# An antibody Fv against a DUF1579 domain-containing protein

A tyrosine at the entrance to a glycine-rich loop is the landmark of this site on a DUF1579 domain-containing protein from the Terrabacteria group. The loop offers mostly backbone, while the neighbouring strands carry aromatic and polar side chains. All structures and outcomes here come from computation, with binding judged from predicted interfaces and never measured.

Target: MTDLQSLDRLVGTWQISGGAEGTVTYEWMEGGYFLIQRVQLMQHGQEVKGIEIIGHLKPFGEEPSHDIKSRYYDTMGNTFDYVYEMEGDTLIIWAGEKGSNTYFKGAFSSDGNTNTGAWTYPGGGGYESSMRRIAAVGGMTNG

Starting Fv: VH: EVQLQESGPSLVKPSQTLSLTCSVTGVTDEYYLLNWIRKFPGNKFEYMGYIIFFEPPGYNPSLKSRISFTRDTSKNQFYLKLNSVTTEDTATYYCAINFDNIWGAGTTVTVSS VL: DVVMTQSPVSLPVSLGDQASISCRSSQSLLNSFGDNLLHWFLQKPGQSPKLLIYKASNRHSGVPDRFSGSGSGTDFTFKISRVEAEDLGVYFCFQIYQFPYTFGGGTKLEIK

This is the structural model for those sequences.
């Protein structure tokens, strides 16, 4: 199983609670090289909307990056970079670069349908962030 | 050594916009949270909000319609604007990095006719 | 918002006394990792605030052993085992669990 395949656990639609509330969806882009996150949250009284593309960065003709990297694009035109990793049942998202003092850590439940964790800011602040699976991405219509 | 210094006007008239600058020196990267905090007469602190590199700024709801934060990364400067000030906005204004021991010296702003 | 209730408002002490400051939050500050997201700061006259205790019980680097913090959930205590003249100022608790983050009302430590 590739390190990117460990993120398959994220696929679906999640209800987010804690310091931010709303929904997040994850689905694989065609080809299976990138995971697409779509965000619709309220945080601190503000709407947070955007798309994040997660995968190994591979400039054309070059080797893919060692780390799983992402860029988040919000509806206000901002971009933010992260590094994803999975350690056992713990999802880790480093803000900026791996090993950053700003990171999310959250553990999946045994059934994989919840993830409970927090963002940690430098110096020990942050906010709680938990998610509960509510549907698979794209809601399938069986024909 | 990381240092912060607030700057801006010491006196602002009611209904005007308060504009403050936080200048940051000594940082090795941009991966930190910049807080704005003010202290009213009588030792009452109010957390105004933050700007951080991995999400949009967070504003205290009590100030949301009046406050905005911006930054100039090339200058390592952070800006606070507070619209429509009243005498109740008279305070000492601080910037602080993260939630630890790195605060600016503070700048006192009086809102008066 | 999380309301932080700090007592006493003023704490007169003699040099060498023990000092104790209470901080109570309107909701638990204990996060999913078992950390209590409550800091203690001192602001000395004419100076910016200085962090003394982080996450309820951990001394910040360089903070003397006479300063300590304890408590969990909603009830927190800050103590100075032997007050020195340099400890004058106003002490604040500060919760960083839930935005907007909030401060206690402050405790002024006064010698004599």
């Amino acid at each position: 199983m590739t390190d990117l395949q460990s993120l398959d656990r994220l696929v679906g639609t999640w209800q987010i609670s804690g310091g931010a509330e709303g929904t997040v969806t994850y689905e694989w882009m065609e080809g299976g090289y990138f995971l697409i996150q779509r965000v619709q949250l309220m945080q601190h009284g503000q709407e947070v909307k955007g798309i994040e593309i997660i995968g190994h960065l591979k400039p054309f003709g070059e080797e893919p990056s060692h780390d799983i990297k992402s860029r988040y694009y919000d509806t206000m035109g901002n971009t933010f970079d992260y590094v994803y990793e999975m350690e056992g049942d713990t999802l880790i998202i480093w803000a900026g670069e791996k090993g950053s003092n700003t990171y999310f850590k959250g553990a999946f439940s045994s059934d994989g349908n919840t993830n409970t964790g927090a963002w940690t800011y430098p110096g020990g602040g942050g906010y709680e962030s938990s998610m509960r699976r509510i549907a698979a991405v794209g809601g399938m219509t069986n024909g | 050594e990381v240092q912060l210094q607030e700057s801006g006007p010491s006196l602002v008239k009611p209904s005007q916009t308060l504009s403050l600058t936080c200048s940051v020196t000594g940082v090795t990267d941009e991966y930190y949270l910049l807080n704005w905090i003010r202290k009213f007469p009588g030792n009452k602190f109010e957390y105004m909000g933050y700007i951080i590199f991995f999400e949009p700024p967070g504003y205290n709801p009590s100030l949301k319609s009046r406050i905005s934060f911006t930054r100039d990364t090339s200058k390592n400067q952070f800006y606070l604007k507070l619209n429509s000030v009243t005498t109740e906005d008279t305070a000492t204004y601080y910037c602080a990095i993260n939630f630890d021991n790195i605060w600016g010296a503070g700048t006192t702003v009086t809102v008066s006719s | 918002d999380v309301v932080m209730t700090q007592s006493p408002v003023s704490l007169p002490v003699s040099l060498g006394d023990q000092a104790s400051i209470s901080c109570r939050s309107s909701q638990s500050l204990l996060n999913s990792f078992g950390d209590n997201l409550l800091h203690w700061f001192l602001q000395k006259p004419g100076q910016s605030p200085k962090l003394l205790i982080y996450k309820a019980s951990n001394r910040h680097s360089g903070v003397p052993d006479r300063f300590s913090g304890s408590g969990s959930g909603t009830d927190f205590t800050f103590k100075i085992s032997r007050v020195e003249a340099e400890d004058l100022g106003v002490y604040f608790c500060f919760q960083i669990y839930q935005f907007p983050y909030t401060f206690g009302g402050g405790t002024k430590l006064e010698i004599k």

Numbering is sequential along each chain and follows no antibody scheme. The tyrosine is target Tyr121, and its loop runs to Gly126. Each variant is built on the best design so far, the reference, which is initially the starting Fv.

## Heavy-chain Tyr32→Met and Tyr50→Trp; light-chain Lys55→Glu and Ile96→Lys

This variant is predicted to bind the target far worse. In the reference, heavy-chain Tyr50 hydrogen-bonds to target His44 and light-chain Ile96 rests on target Gly125, while the other two residues only graze the loop. The variant has no reliable pose, so the cause cannot be traced.

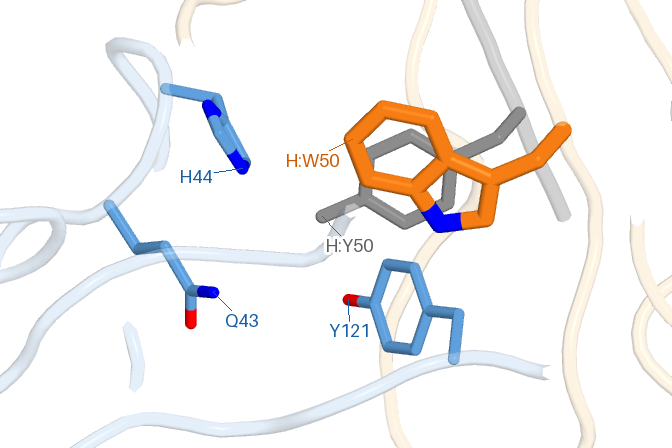
Heavy-chain Tyr50→Trp near target Gln43, His44 and Tyr121, with the old side chain gray, the new one orange and the target blue. Here and below, any dashes link polar atoms that lie close in one sampled model; the text counts only contacts that most of the models share.

## Heavy-chain Phe53→Tyr, Glu55→Asp and Asn98→Glu; light-chain Tyr101→Arg

For this variant, binding probably deteriorates, and its placement is uncertain. In the reference, heavy-chain Glu55 hydrogen-bonds to target Gln43 and Tyr121, which a shorter aspartate might struggle to reach. But the substitutions also disturb contacts with target Ala95, Thr102, Pro122 and Gly126, so none can be singled out.

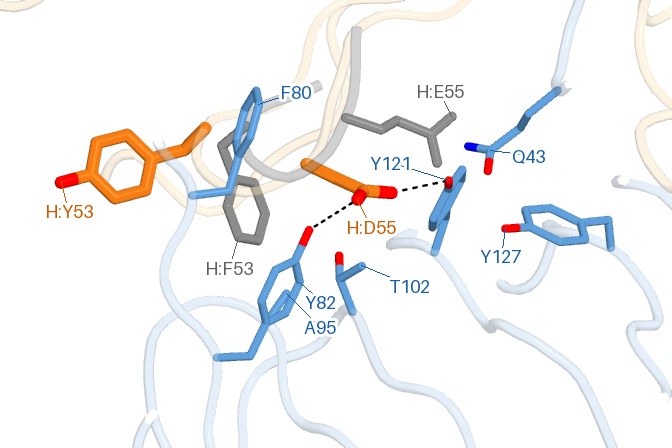
Heavy-chain Glu55→Asp and Phe53→Tyr, with target Gln43, Ala95, Thr102 and Tyr121.

## Light-chain Tyr101→Gly

Against the target, the Tyr101→Gly variant is predicted to perform worse than the reference. This CDR-L3 tyrosine hydrogen-bonds to the backbone of target Gly126, and with glycine no dependable pose emerges. The side chain seems to help anchor the loop, though ring and hydroxyl are lost together.

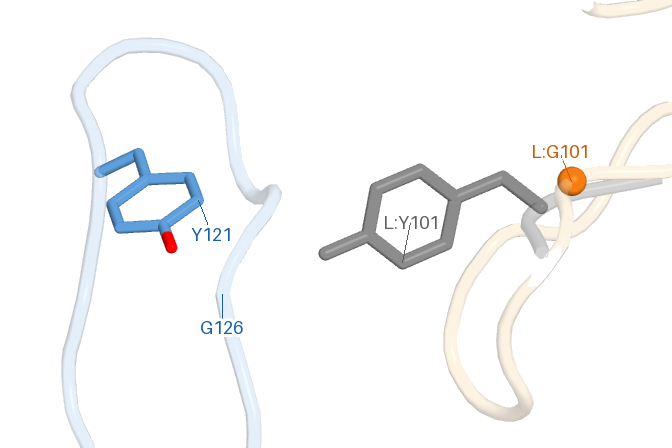
Light-chain Tyr101→Gly beside target Tyr121 and Gly126.

## Heavy-chain Gly58→Pro and Asp100→Ala; light-chain Ser32→Gly and Tyr97→Leu

With the reference as baseline, these substitutions lower predicted affinity. Light-chain Gly32 keeps the backbone hydrogen bond to target Glu128 but lacks serine's side-chain bond, and light-chain Leu97 gives up packing on that same glutamate. Heavy-chain Ala100 leaves target Gly123. New packing, including heavy-chain Pro58 on target His44, apparently does not compensate.

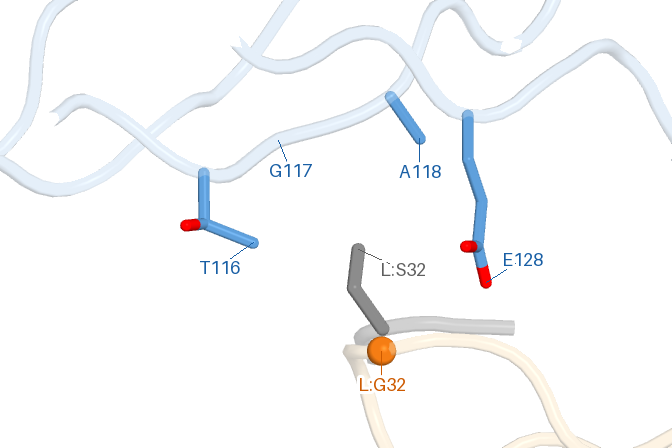
Light-chain Ser32→Gly with target Thr116, Gly117, Ala118 and Glu128.

## Light-chain Phe33→Asn

The predicted outcome of Phe33→Asn is an improvement in target engagement. The CDR-L1 phenylalanine lies against target Lys105 and Ala118, which asparagine only brushes. Meanwhile, heavy-chain Tyr50 gains packing on target Tyr121, and heavy-chain Phe99 gains packing on target Gly123 and a backbone hydrogen bond with Pro122. Shedding the ring may let the Fv settle onto the loop. This variant becomes the reference.

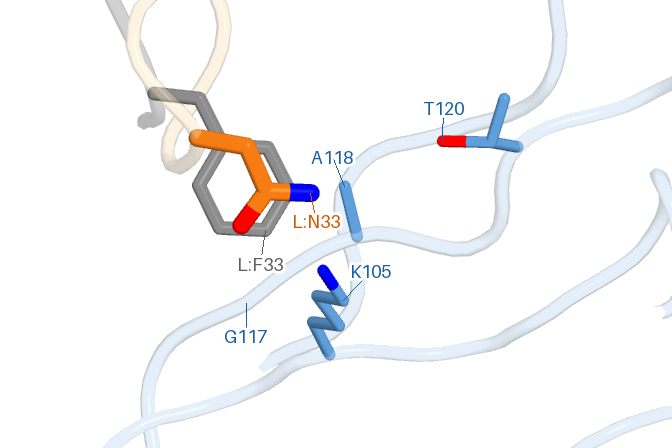
Light-chain Phe33→Asn facing target Lys105, Ala118 and Thr120.

## Heavy-chain Phe99→Trp

The Phe99→Trp variant is predicted to bind worse. In CDR-H3, phenylalanine lies across target Tyr121, Gly123 and Gly125, whereas tryptophan makes no lasting contact. Light-chain His39 also loses its hydrogen bond to the target Gly123 backbone. The indole is probably too bulky here.

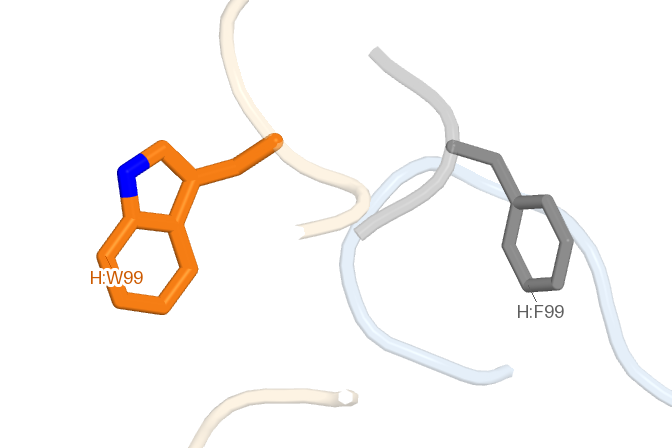
Heavy-chain Phe99→Trp, with the old binder laid onto the new pose and no target residue near enough to draw.

## Heavy-chain Asn98→Arg

For the Asn98→Arg variant, binding probably deteriorates sharply. Arginine still meets target Pro122, as asparagine does, but heavy-chain Phe54 loses its packing on target Tyr82, Trp119 and Tyr121. The long, charged side chain may shift the Fv enough to unseat CDR-H2.

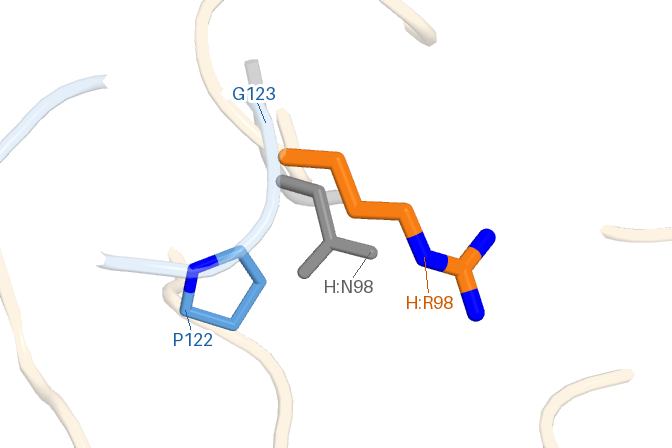
Heavy-chain Asn98→Arg beside target Pro122 and Gly123.

## Heavy-chain Phe99→Ile

The Phe99→Ile variant is predicted to perform worse than the reference. Isoleucine retains neither the loop packing nor the backbone bond with target Pro122. Hydrophobicity alone seems insufficient, and branching next to the backbone may fit poorly.

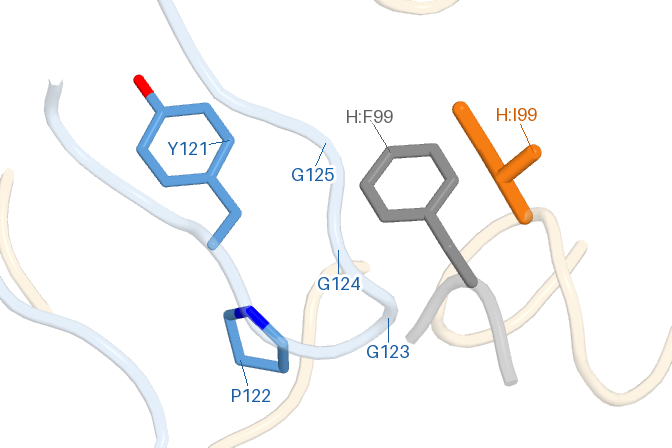
Heavy-chain Phe99→Ile with the target loop from Tyr121 to Gly125.

## Heavy-chain Leu33→Phe and Asn98→Thr; light-chain Asn33→Asp and Tyr101→Leu

Relative to the reference, these substitutions greatly lower predicted affinity. They alter the heavy-chain partners of target Tyr121 and Pro122, remove the hydroxyl that reaches target Gly126, and add a charge near target Lys105. Without a credible pose, their effects cannot be separated.

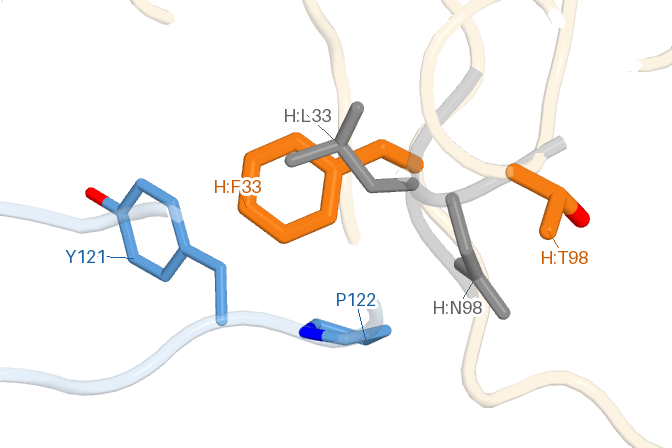
Heavy-chain Leu33→Phe and Asn98→Thr near target Tyr121 and Pro122.

## Heavy-chain Phe53→Tyr; light-chain Leu37→Met, Ile96→Phe and Tyr101→Phe

The predicted outcome for engagement is a loss. Light-chain Met37 and Phe96 both pack against the target glycines, but light-chain Phe101 cannot hydrogen-bond to target Gly126. Heavy-chain Tyr53 leaves target Ala95 and Thr102, and heavy-chain Phe99 loses much of its hold on the loop. The missing hydroxyl is only one of several plausible causes.

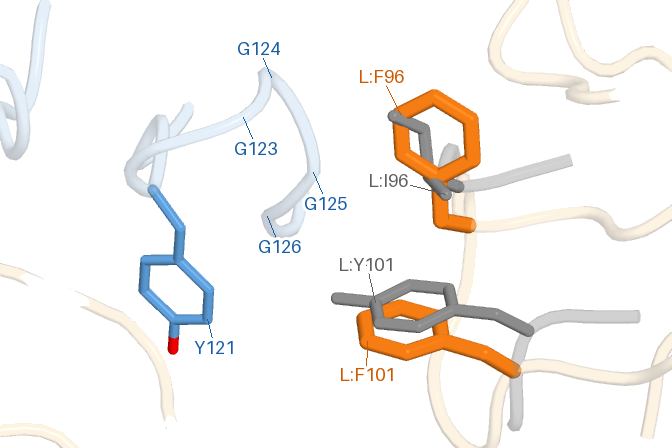
Light-chain Ile96→Phe and Tyr101→Phe with target Gly124, Gly125 and Gly126.

## Heavy-chain Tyr31→Leu, Leu34→Trp and Phe99→Leu; light-chain Tyr97→His

This variant is predicted to bind better. Heavy-chain position 31 goes from grazing target Pro122 to packing on target Phe80, which heavy-chain Phe53 now also meets. Heavy-chain Leu99 keeps the backbone bond with target Pro122 and contact with Gly123, though not the packing on Tyr121 and Gly125.

Light-chain His97 preserves packing on target Glu128, and heavy-chain position 34 makes no stable target contact before or after. Better nonpolar coverage of target Phe80 may help, but no substitution is isolated. All four enter the reference.

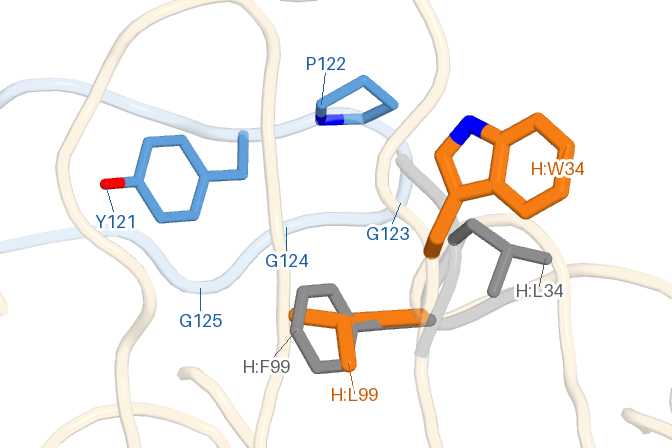
Heavy-chain Phe99→Leu and Leu34→Trp, with target Tyr121 through Gly125.

## Light-chain Ile96→Gly

For the Ile96→Gly variant, binding probably stays about the same. Packing on target Gly124 and Gly125 fades, and heavy-chain Leu99 loses its bond with target Pro122. However, light-chain His39 switches its hydrogen bond from target Gly123 to Gly124, and light-chain Tyr101 gains packing on target Gly125. Isoleucine appears dispensable, and the reference is unchanged.

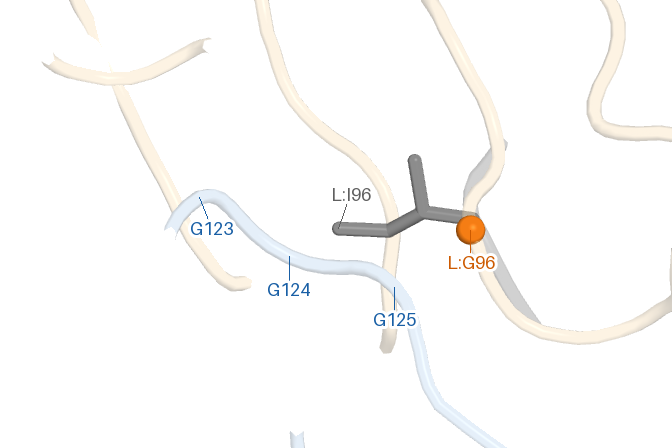
Light-chain Ile96→Gly next to target Gly123, Gly124 and Gly125.

## Heavy-chain Tyr50→Phe

The Tyr50→Phe variant is predicted to perform worse than the reference. The CDR-H2 ring still packs on target His44 and Tyr121, but the hydrogen bonds to both disappear. Since only the hydroxyl is removed, those bonds are the likely explanation, and a new backbone bond from heavy-chain Leu31 to target Asn101 does not make up for them.

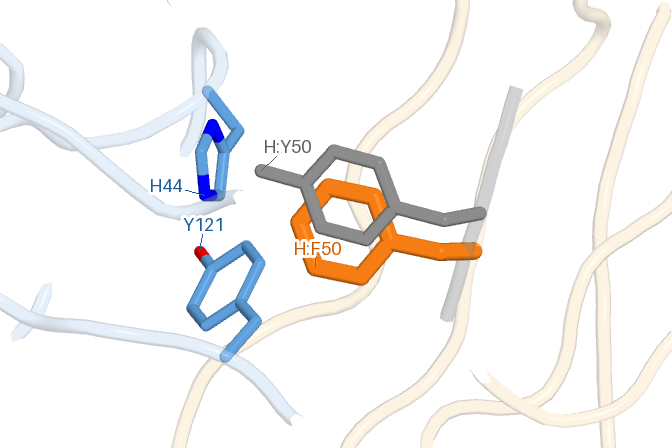
Heavy-chain Tyr50→Phe with target His44 and Tyr121.

## Heavy-chain Leu99→Ser; light-chain Ser32→Gln, Asn33→Glu and His97→Gln

Measured against the reference's prediction, these substitutions lower expected affinity steeply. Light-chain Gln32 loses serine's hydrogen bonds to target Glu128, and light-chain Gln97 scarcely reaches that residue. Light-chain Glu33 forfeits the bond that Asn33 by now makes to the target Lys105 backbone. Heavy-chain Ser99 still hydrogen-bonds to target Pro122, which suggests, without proving, that the light-chain losses matter most.

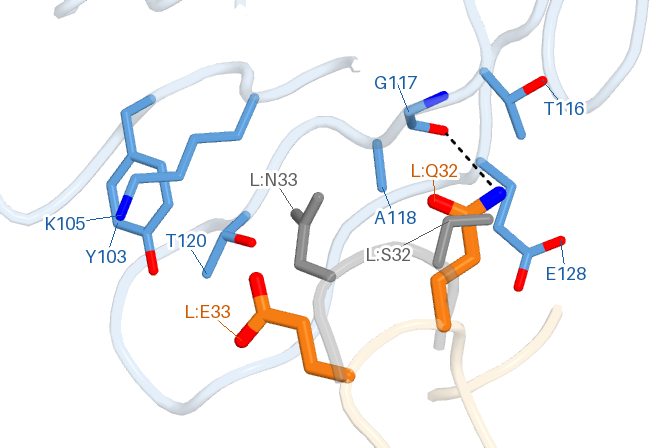
Light-chain Ser32→Gln and Asn33→Glu with target Lys105, Gly117 and Glu128.

## Light-chain Ile96→Pro

The predicted outcome of Ile96→Pro is a large improvement. Proline gives up target Gly124, keeps packing on Gly125 and adds a backbone hydrogen bond with Gly126. Heavy-chain Leu99 shifts from target Gly123 onto Tyr121 and Gly125, and light-chain Leu37 also closes on target Gly125.

Proline has no amide hydrogen, so its carbonyl must be the acceptor. Its ring probably holds CDR-L3 in a suitable conformation, which flexible glycine would not enforce. This variant becomes the reference.

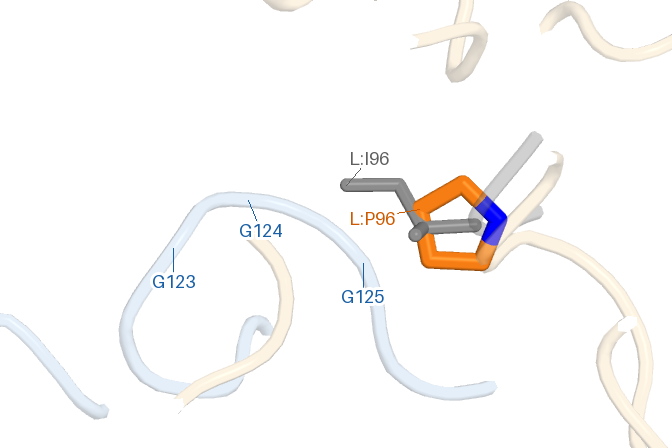
Light-chain Ile96→Pro beside target Gly123, Gly124 and Gly125.

## Heavy-chain Phe53→Ile, Phe54→Trp and Asn98→His; light-chain Leu37→Ser

This variant is predicted to bind worse. Heavy-chain Trp54 keeps target Phe80 but trades Tyr72 and Asn78 for Ala95 and Thr102, while light-chain Ser37 nearly loses target Gly125. Heavy-chain Ile53 and His98 retain their contacts with target Phe80 and Pro122, respectively. The relocated ring or the thinner loop packing could be responsible.

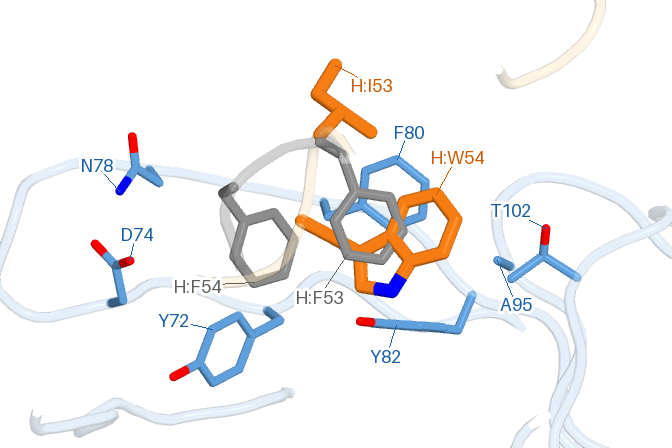
Heavy-chain Phe54→Trp and Phe53→Ile with target Tyr72, Asn78, Phe80, Ala95 and Thr102.

## What the predictions favor

The best design is the light-chain Ile96→Pro variant, which also carries light-chain Phe33→Asn and Tyr97→His and heavy-chain Tyr31→Leu, Leu34→Trp and Phe99→Leu. It has a confidently modelled interface and is predicted to bind far better than the starting Fv.

Final Fv: VH: EVQLQESGPSLVKPSQTLSLTCSVTGVTDELYLWNWIRKFPGNKFEYMGYIIFFEPPGYNPSLKSRISFTRDTSKNQFYLKLNSVTTEDTATYYCAINLDNIWGAGTTVTVSS VL: DVVMTQSPVSLPVSLGDQASISCRSSQSLLNSNGDNLLHWFLQKPGQSPKLLIYKASNRHSGVPDRFSGSGSGTDFTFKISRVEAEDLGVYFCFQPHQFPYTFGGGTKLEIK

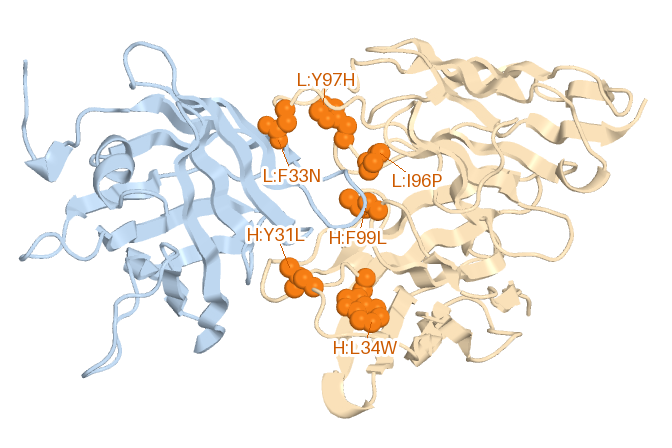
The final complex, with the target pale blue, the binder pale orange and side chains that differ from the start as orange spheres.

The predictions favor a binder that fits the glycine-rich loop closely and hydrogen-bonds to its backbone. Light-chain Pro96 and Tyr101 engage target Gly126, light-chain His39 engages target Gly123, and heavy-chain Leu99 engages target Pro122. Target Tyr121 suits nonpolar packing together with hydrogen bonds from heavy-chain Tyr50 and Glu55.

On the strands, the models place hydrophobic heavy-chain residues 31, 53 and 54 over target Phe80. Small polar light-chain residues, Ser32 and Asn33, meet target Glu128 and the Lys105 backbone, with a ring at light-chain 97 also against Glu128. These preferences are less certain where substitutions come only in groups.

The single substitutions argue against tryptophan or isoleucine at heavy-chain 99, arginine at heavy-chain 98 and phenylalanine at light-chain 33. They also argue against removing the hydroxyl of heavy-chain Tyr50 or the side chain of light-chain Tyr101.